# An antibody Fv against a bacterial 4Fe-4S dicluster protein

The starting design is an antibody Fv that sits against a bacterial 4Fe-4S dicluster domain-containing protein, mainly through its heavy-chain loops. All structures and outcomes here are computed predictions, untested by experiment.

Target sequence: MSAVARSAPIRQYLDLGSVTRPRGQVYVLTARCKECRFCIEFCPEDVLAESSETNAKGYRYPIVAAGKEFGCVNCGFCEIVCPEFAIYTVEVN

Starting design: VH: QVQLVQSGAEVKKPGASVKVSCKAFGYTQGNYFLHWVRQAPGQGLEWVGWIFDLGGRTRYAQKFQGRVTMTRDTSISTAYMELSRLRSDDTAVYYCARGFKPNRPLVLLYWGQGTMVTVSS VL: DIQMTQSPSSVSASVGDRVTIACQASQSISNKVNWYQQRPGKAPQLLIYKASNLVSGVPSRFSGSGSGTDFTLTINSLQPEDFATYYCQQSGGQSATFGGGTKLEIK

Computed backbone of the complex, before any changes:
Amino acid sequence: MSAVARSAPIRQYLDLGSVTRPRGQVYVLTARCKECRFCIEFCPEDVLAESSETNAKGYRYPIVAAGKEFGCVNCGFCEIVCPEFAIYTVEVN
Amino acid sequence: QVQLVQSGAEVKKPGASVKVSCKAFGYTQGNYFLHWVRQAPGQGLEWVGWIFDLGGRTRYAQKFQGRVTMTRDTSISTAYMELSRLRSDDTAVYYCARGFKPNRPLVLLYWGQGTMVTVSS
Amino acid sequence: DIQMTQSPSSVSASVGDRVTIACQASQSISNKVNWYQQRPGKAPQLLIYKASNLVSGVPSRFSGSGSGTDFTLTINSLQPEDFATYYCQQSGGQSATFGGGTKLEIK
Repeated sequence: MSAVARSAPIRQYLDLGSVTRPRGQVYVLTARCKECRFCIEFCPEDVLAESSETNAKGYRYPIVAAGKEFGCVNCGFCEIVCPEFAIYTVEVN
Repeated sequence: QVQLVQSGAEVKKPGASVKVSCKAFGYTQGNYFLHWVRQAPGQGLEWVGWIFDLGGRTRYAQKFQGRVTMTRDTSISTAYMELSRLRSDDTAVYYCARGFKPNRPLVLLYWGQGTMVTVSS
Repeated sequence: DIQMTQSPSSVSASVGDRVTIACQASQSISNKVNWYQQRPGKAPQLLIYKASNLVSGVPSRFSGSGSGTDFTLTINSLQPEDFATYYCQQSGGQSATFGGGTKLEIK
């Protein structure tokens, strides 16, 4: 229920189109990640970067890149390309 | 650079299946999305689906769900599209097409020459 | 799925004319539109990606613009080799939906 759980202002005056556009929230199951980096490579909006931290098995996992907090468009390619099913997105407004 | 070469024309009867191949030549290293697009005579382009080479993941246009299967044999750089229970309105040229960059999976830069599939009684 | 509505379906024009082809998406797709040229009997060829980026080797008389839902392809001095069919294609989702096409015919 992430789309309705987030209270985002409708009046986001930096981009008049953002009110009508789908947006995504990225979720990462960090323990599943094995550092293949496909989700970073295949993101059409270049939203993802590699973390400086590692999970319990020593793998660096994807995070939202600095300055890209509103860049995800919920296209789902990161989920498609992840061999470990460690990342997905959901629609938010 | 990258060249996509497709199998030859096919003539089929209604109810049969067809399997079209698309072989990549040139630089084929890496993971990419391969698309199939068809065009009935005198009509526009119609997207059929894509296959991603890792794990055999696919996405098909809804009108083809249940009738199309896309596969890959990476050992020979070849992709296949199989369409079953053919009807006369499946008569079309079938193209394979490929993106050129990982973060541009839906930008179709490289196209095969097309394969004419004719379905007639 | 995202629908693409392309207009006009055909246009007659003369060499030297300026031609504009429109495409409208059923929802906002940012700049995620690509344009293709198809000559009779040939596979489509990519002209423009991400609304306005010309593919290397495409003549500068071709340009694209638009954002959100409304996009245009413009040819600014029509040449004989430009008589072909043009397609827009959305890349804002997981599918590659095409517009209905615009056939550009010599007057």

Numbering runs sequentially along each chain. Heavy-chain Phe33 lies against target Phe42, Phe77, Ile80 and Val81, a hydrophobic patch of helical residues also touched by heavy-chain Trp50, Phe52, Pro105 and Leu106. Around it, heavy-chain Arg57 and Asn103 and light-chain Gln94 hydrogen-bond to the target backbone, and light-chain Lys32 pairs with target Glu45.

## CDR-H3 and the target helices

Heavy-chain Leu106Trp is expected to lower affinity for the target sharply. Leucine rests against target Phe77 in the starting design, which serves as the reference, while the variant has no reliable placement. The indole may be too bulky for this space.

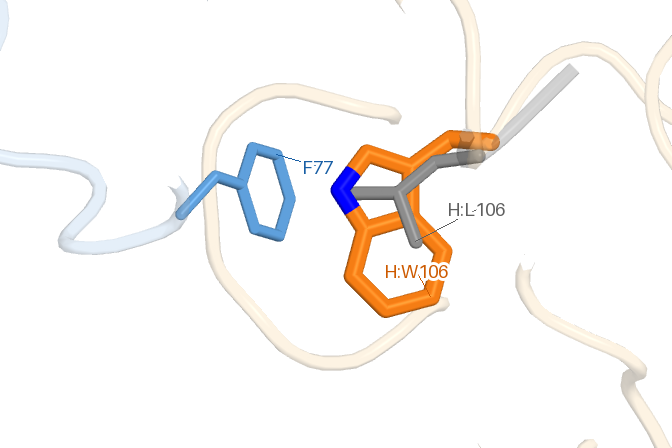
Heavy-chain Leu106Trp beside target Phe77, with the old side chain gray, the new one orange and the target blue. The close-ups each come from a single predicted structure, whose polar contacts are dashed; the text follows the consensus of the predictions, so the two can differ.

Provided heavy-chain Asn31Tyr and Asn103Trp are present, the binder's hold is predicted to loosen. Both asparagines touch target Phe42, and Asn103 also hydrogen-bonds to target Asp46 and the Glu41 backbone. The large rings may disturb this polar edge, but the variant's pose is uncertain and neither substitution is isolated.

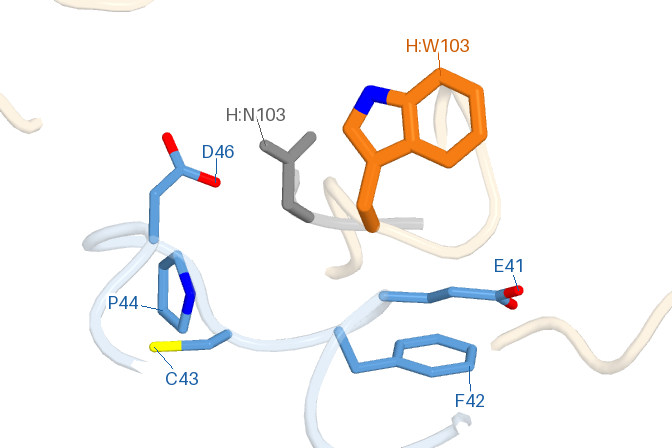
Heavy-chain Asn103Trp near target Glu41, Phe42 and Asp46.

For heavy-chain Pro102Leu with Asn103His, the predicted binding outlook is neutral. Leu102 still touches target Glu41, and His103 bonds to its backbone, but both lose target Phe42 and the Asp46 bond goes. New contacts from heavy-chain Trp50 and light-chain Gln94 to target Phe77 may compensate. The reference stays.

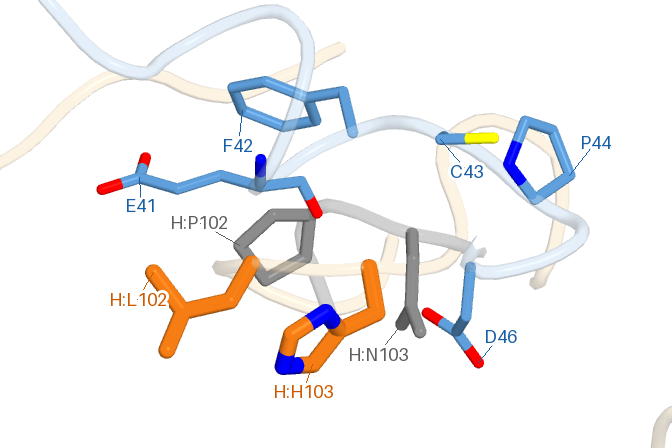
Heavy-chain Pro102Leu and Asn103His near target Glu41, Phe42 and Asp46.

The heavy-chain Pro102Lys variant is predicted to bind the target better. Lysine keeps proline's packing against target Glu41 and Phe42 and adds a salt bridge to Glu41. A hydrocarbon stem with a positive tip appears well suited to an aromatic ring beside an acid. This variant becomes the reference.

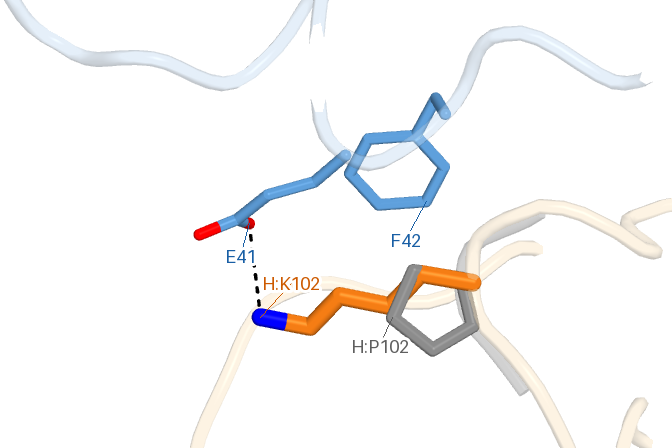
Heavy-chain Pro102Lys beside target Glu41 and Phe42.

## The hydrophobic patch and CDR-L3

Here is the call for heavy-chain Phe33Ile, Trp50Tyr, Phe52Met and Asn103Ser: predicted binding is far down. The original rings together cover target Phe42, Phe77, Ile80 and Val81, while Asn103 bonds to target Glu41 and Asp46. No dependable pose emerges for the variant. Smaller side chains may leave the patch poorly covered, though their effects cannot be separated.

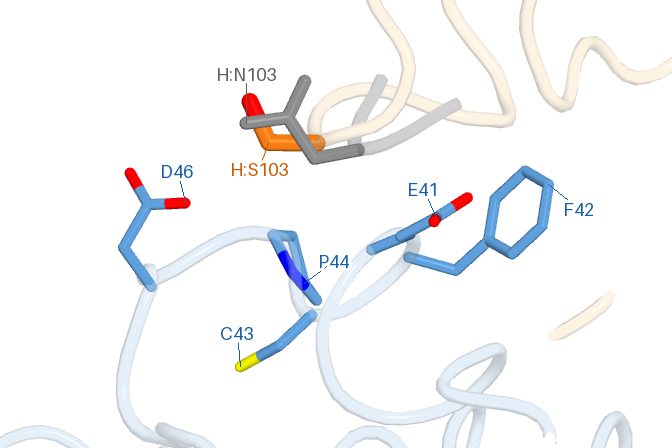
Heavy-chain Asn103Ser near target Glu41, Phe42 and Asp46.

With light-chain Ser95Thr, modelled binding comes out about equal to the reference. Neither residue makes a lasting target contact, so the added methyl group seems to have little to act on. It is not carried forward.

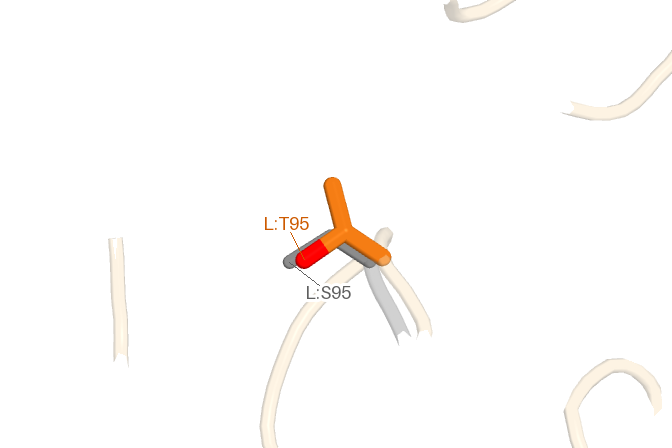
Light-chain Ser95Thr, with no target residue close enough to draw.

Heavy-chain Phe33Thr is expected to lower affinity greatly. Phenylalanine spans target Phe42, Phe77, Ile80 and Val81, and with threonine the complex cannot be placed reliably. A small, partly polar side chain probably cannot fill that space. This lone substitution shows that position 33 matters in itself.

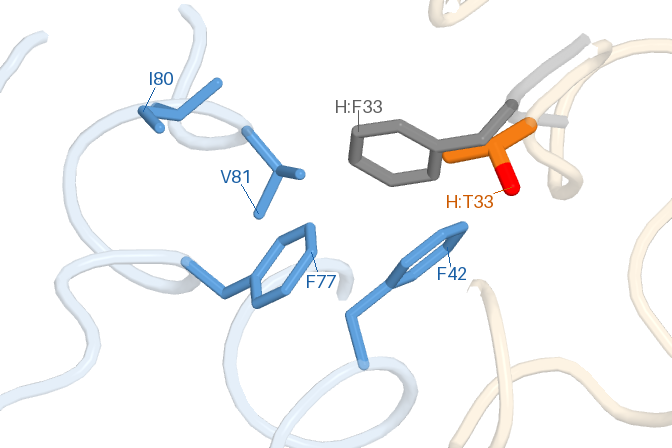
Heavy-chain Phe33Thr among target Phe42, Phe77, Ile80 and Val81.

## CDR-H2 and the rim

Provided heavy-chain Gly55Leu and light-chain Gly92Asp are present, the binder's hold is predicted to tighten. Neither glycine engages the target steadily, whereas Leu55 lies against target Val81 and Pro83, and Asp92 forms a salt bridge with target Arg21. Heavy-chain Leu54 gives up its own contact with Pro83. Wider hydrophobic coverage, the charge pair or both could explain the gain, and both substitutions enter the reference.

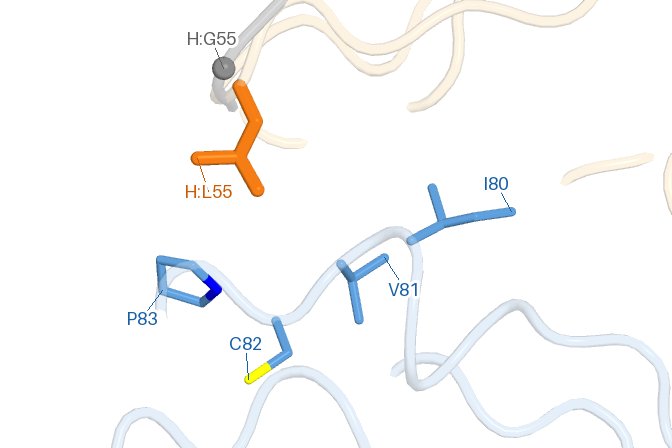
Heavy-chain Gly55Leu beside target Val81 and Pro83.

For heavy-chain Arg57Ile, the predicted binding outlook is negative. In the reference, arginine hydrogen-bonds to the backbone of target Glu79, Ile80 and Cys82 and leans on Ile80 and Phe85. Isoleucine keeps only the Ile80 packing, and heavy-chain Trp50 loses contact with target Phe77. The likely cost is the hydrogen bonding, which a hydrocarbon side chain cannot supply.

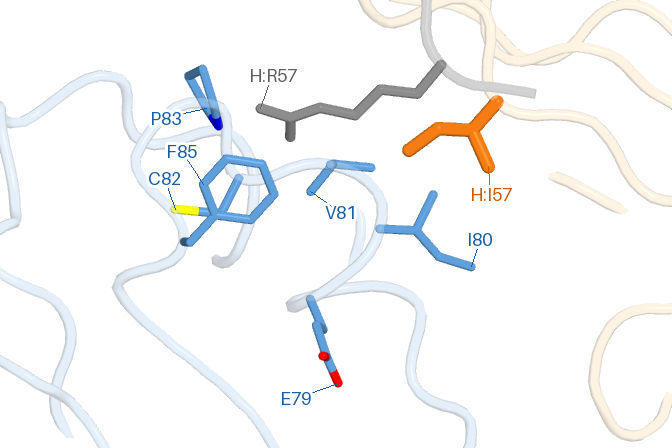
Heavy-chain Arg57Ile near target Glu79, Ile80, Cys82 and Phe85.

The variant combining heavy-chain Gln29Phe, Asp53Ile and Leu109Gly with light-chain Asn31Tyr is predicted to bind better. None of these positions touches the target consistently before or after, and heavy-chain Trp50 loses target Phe77 here too. The contacts do not explain the gain. All four substitutions pass into the reference.

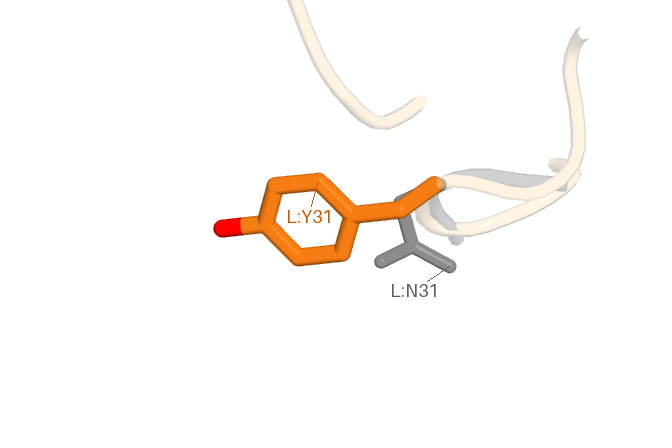
Light-chain Asn31Tyr, with no target residue near enough to show.

Here is the call for light-chain Ser30Asp and Asp92Leu: predicted binding is flat. Position 92 trades its salt bridge with target Arg21 for packing against target Pro22. Asp30 just grazes Arg21, where serine had no stable contact. The losses and gains may cancel, and the reference is unchanged.

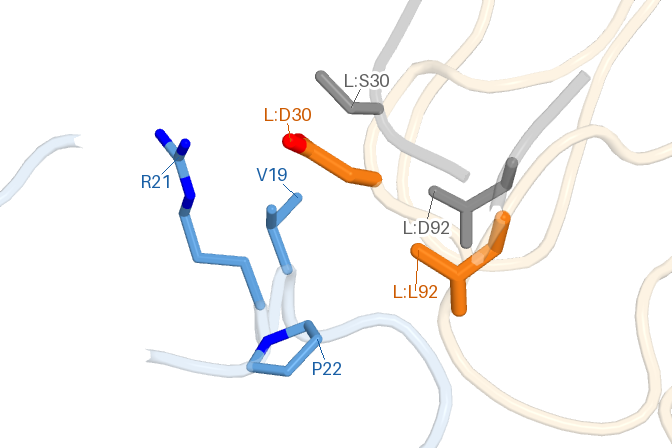
Light-chain Ser30Asp and Asp92Leu near target Val19, Arg21 and Pro22.

## The aromatic contacts and their polar neighbours

With heavy-chain Phe33Val, Lys102Trp and Leu106Phe plus light-chain Ser28Asp, modelled binding comes out far weaker than for the reference. The variant lacks the ring that covers the hydrophobic patch and the charge that pairs with target Glu41, and it enlarges a residue facing target Phe77. Ser28 has no regular contact to lose. The new pose is unresolved, but the Phe33Thr result makes position 33 a plausible contributor.

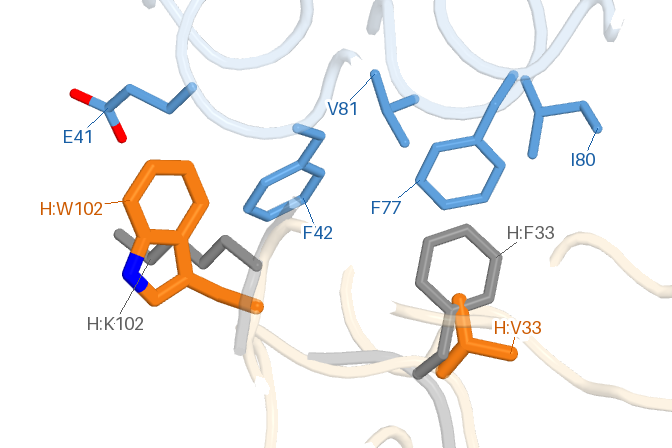
Heavy-chain Phe33Val and Lys102Trp near target Glu41, Phe42, Phe77, Ile80 and Val81.

Heavy-chain Phe52Met and Asn103Arg, together with light-chain Ile29Trp and Gly93Met, are expected to lower affinity. Met52 keeps target Val81 and gains Ile80 but leaves Phe38 and Phe42. Arg103 forms a salt bridge with target Asp46 and bonds to the Ile40 and Cys43 backbone, giving up the Glu41 backbone bond and Phe42 packing.

Light-chain Trp29 newly reaches target Arg23, and Met93 meets target Cys75 where glycine only brushed Phe77. The added contacts apparently fail to repay the losses, though no single substitution can be blamed.

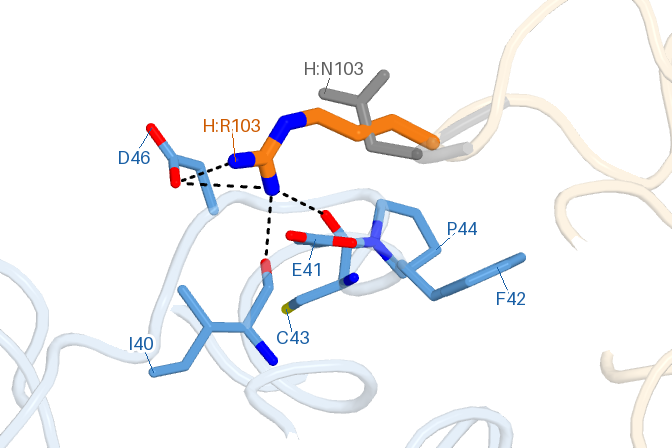
Heavy-chain Asn103Arg near target Ile40, Glu41, Cys43 and Asp46.

For heavy-chain Phe52Tyr with Lys102Leu, the predicted binding outlook is strongly negative. Tyr52 retains target Phe42 and Val81 but loses Phe38. Leu102 touches only target Phe42, so the Glu41 salt bridge is gone, and heavy-chain Asn103 also loses its backbone bond to Glu41. Leucine at 102 appears in an earlier neutral variant, where there is no salt bridge to lose, so this drop may reflect the missing charge, the added hydroxyl at 52 or both.

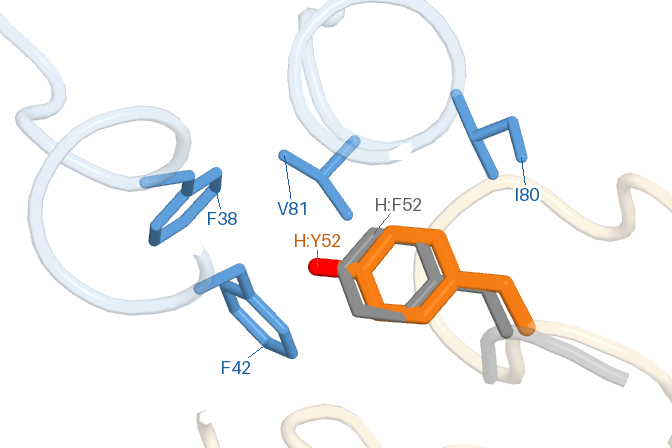
Heavy-chain Phe52Tyr among target Phe38, Phe42, Ile80 and Val81.

The variant carrying heavy-chain Phe33Arg and Arg104Gln with light-chain Ser30Met and Lys32Asn is predicted to bind far worse. Arg33 keeps only target Phe77 from the hydrophobic patch. Gln104 loses arginine's hydrogen bond to the target Pro44 backbone. Asn32 loses the salt bridge to target Glu45, although it also removes a positive charge near target Arg21, and Met30 gains a contact with target Val73. Poorer coverage of the patch and the lost polar links probably outweigh those benefits.

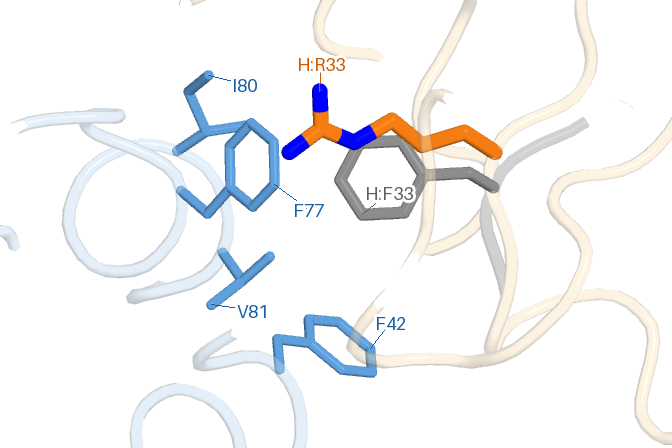
Heavy-chain Phe33Arg among target Phe42, Phe77, Ile80 and Val81.

## The interface as a whole

The best design carries heavy-chain Gln29Phe, Asp53Ile, Gly55Leu, Pro102Lys and Leu109Gly, with light-chain Asn31Tyr and Gly92Asp. It is predicted to bind far better than the starting design, and its interface is modelled with confidence.

Final design: VH: QVQLVQSGAEVKKPGASVKVSCKAFGYTFGNYFLHWVRQAPGQGLEWVGWIFILLGRTRYAQKFQGRVTMTRDTSISTAYMELSRLRSDDTAVYYCARGFKKNRPLVLGYWGQGTMVTVSS VL: DIQMTQSPSSVSASVGDRVTIACQASQSISYKVNWYQQRPGKAPQLLIYKASNLVSGVPSRFSGSGSGTDFTLTINSLQPEDFATYYCQQSDGQSATFGGGTKLEIK

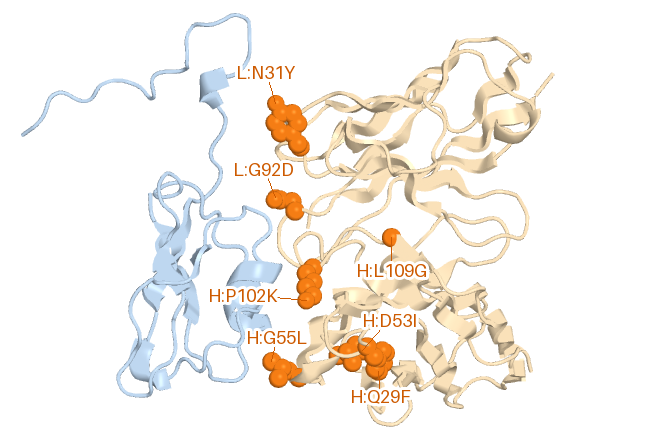
The final complex, with the target pale blue, the binder pale orange and the side chains that differ from the start as orange spheres.

The predictions favor aromatic coverage of the patch formed by target Phe38, Phe42, Phe77, Ile80 and Val81. Heavy-chain Phe33 has the clearest support, since every variant that replaces it fares far worse. Phenylalanine also looks preferable at heavy-chain 52, although that position changes only alongside others. At heavy-chain 106, leucine suits target Phe77 much better than tryptophan does.

Around the patch, the predictions favor polar side chains with specific partners: heavy-chain Lys102 for target Glu41, and heavy-chain Arg57 for the target backbone around Ile80. Each is supported by a single substitution. Heavy-chain Leu55 and light-chain Asp92 help as a pair, offering a hydrophobic side chain to target Val81 and Pro83 and an acid to target Arg21, though a neutral variant suggests some freedom at light-chain 92. The backbone bond from heavy-chain 103 to target Glu41 also appears worth preserving.

The changes to avoid, on these predictions, are a small or charged residue at heavy-chain 33, a bulky ring at heavy-chain 106, loss of the hydrogen-bond donors at heavy-chain 57, and new rim contacts bought at the cost of central aromatic packing.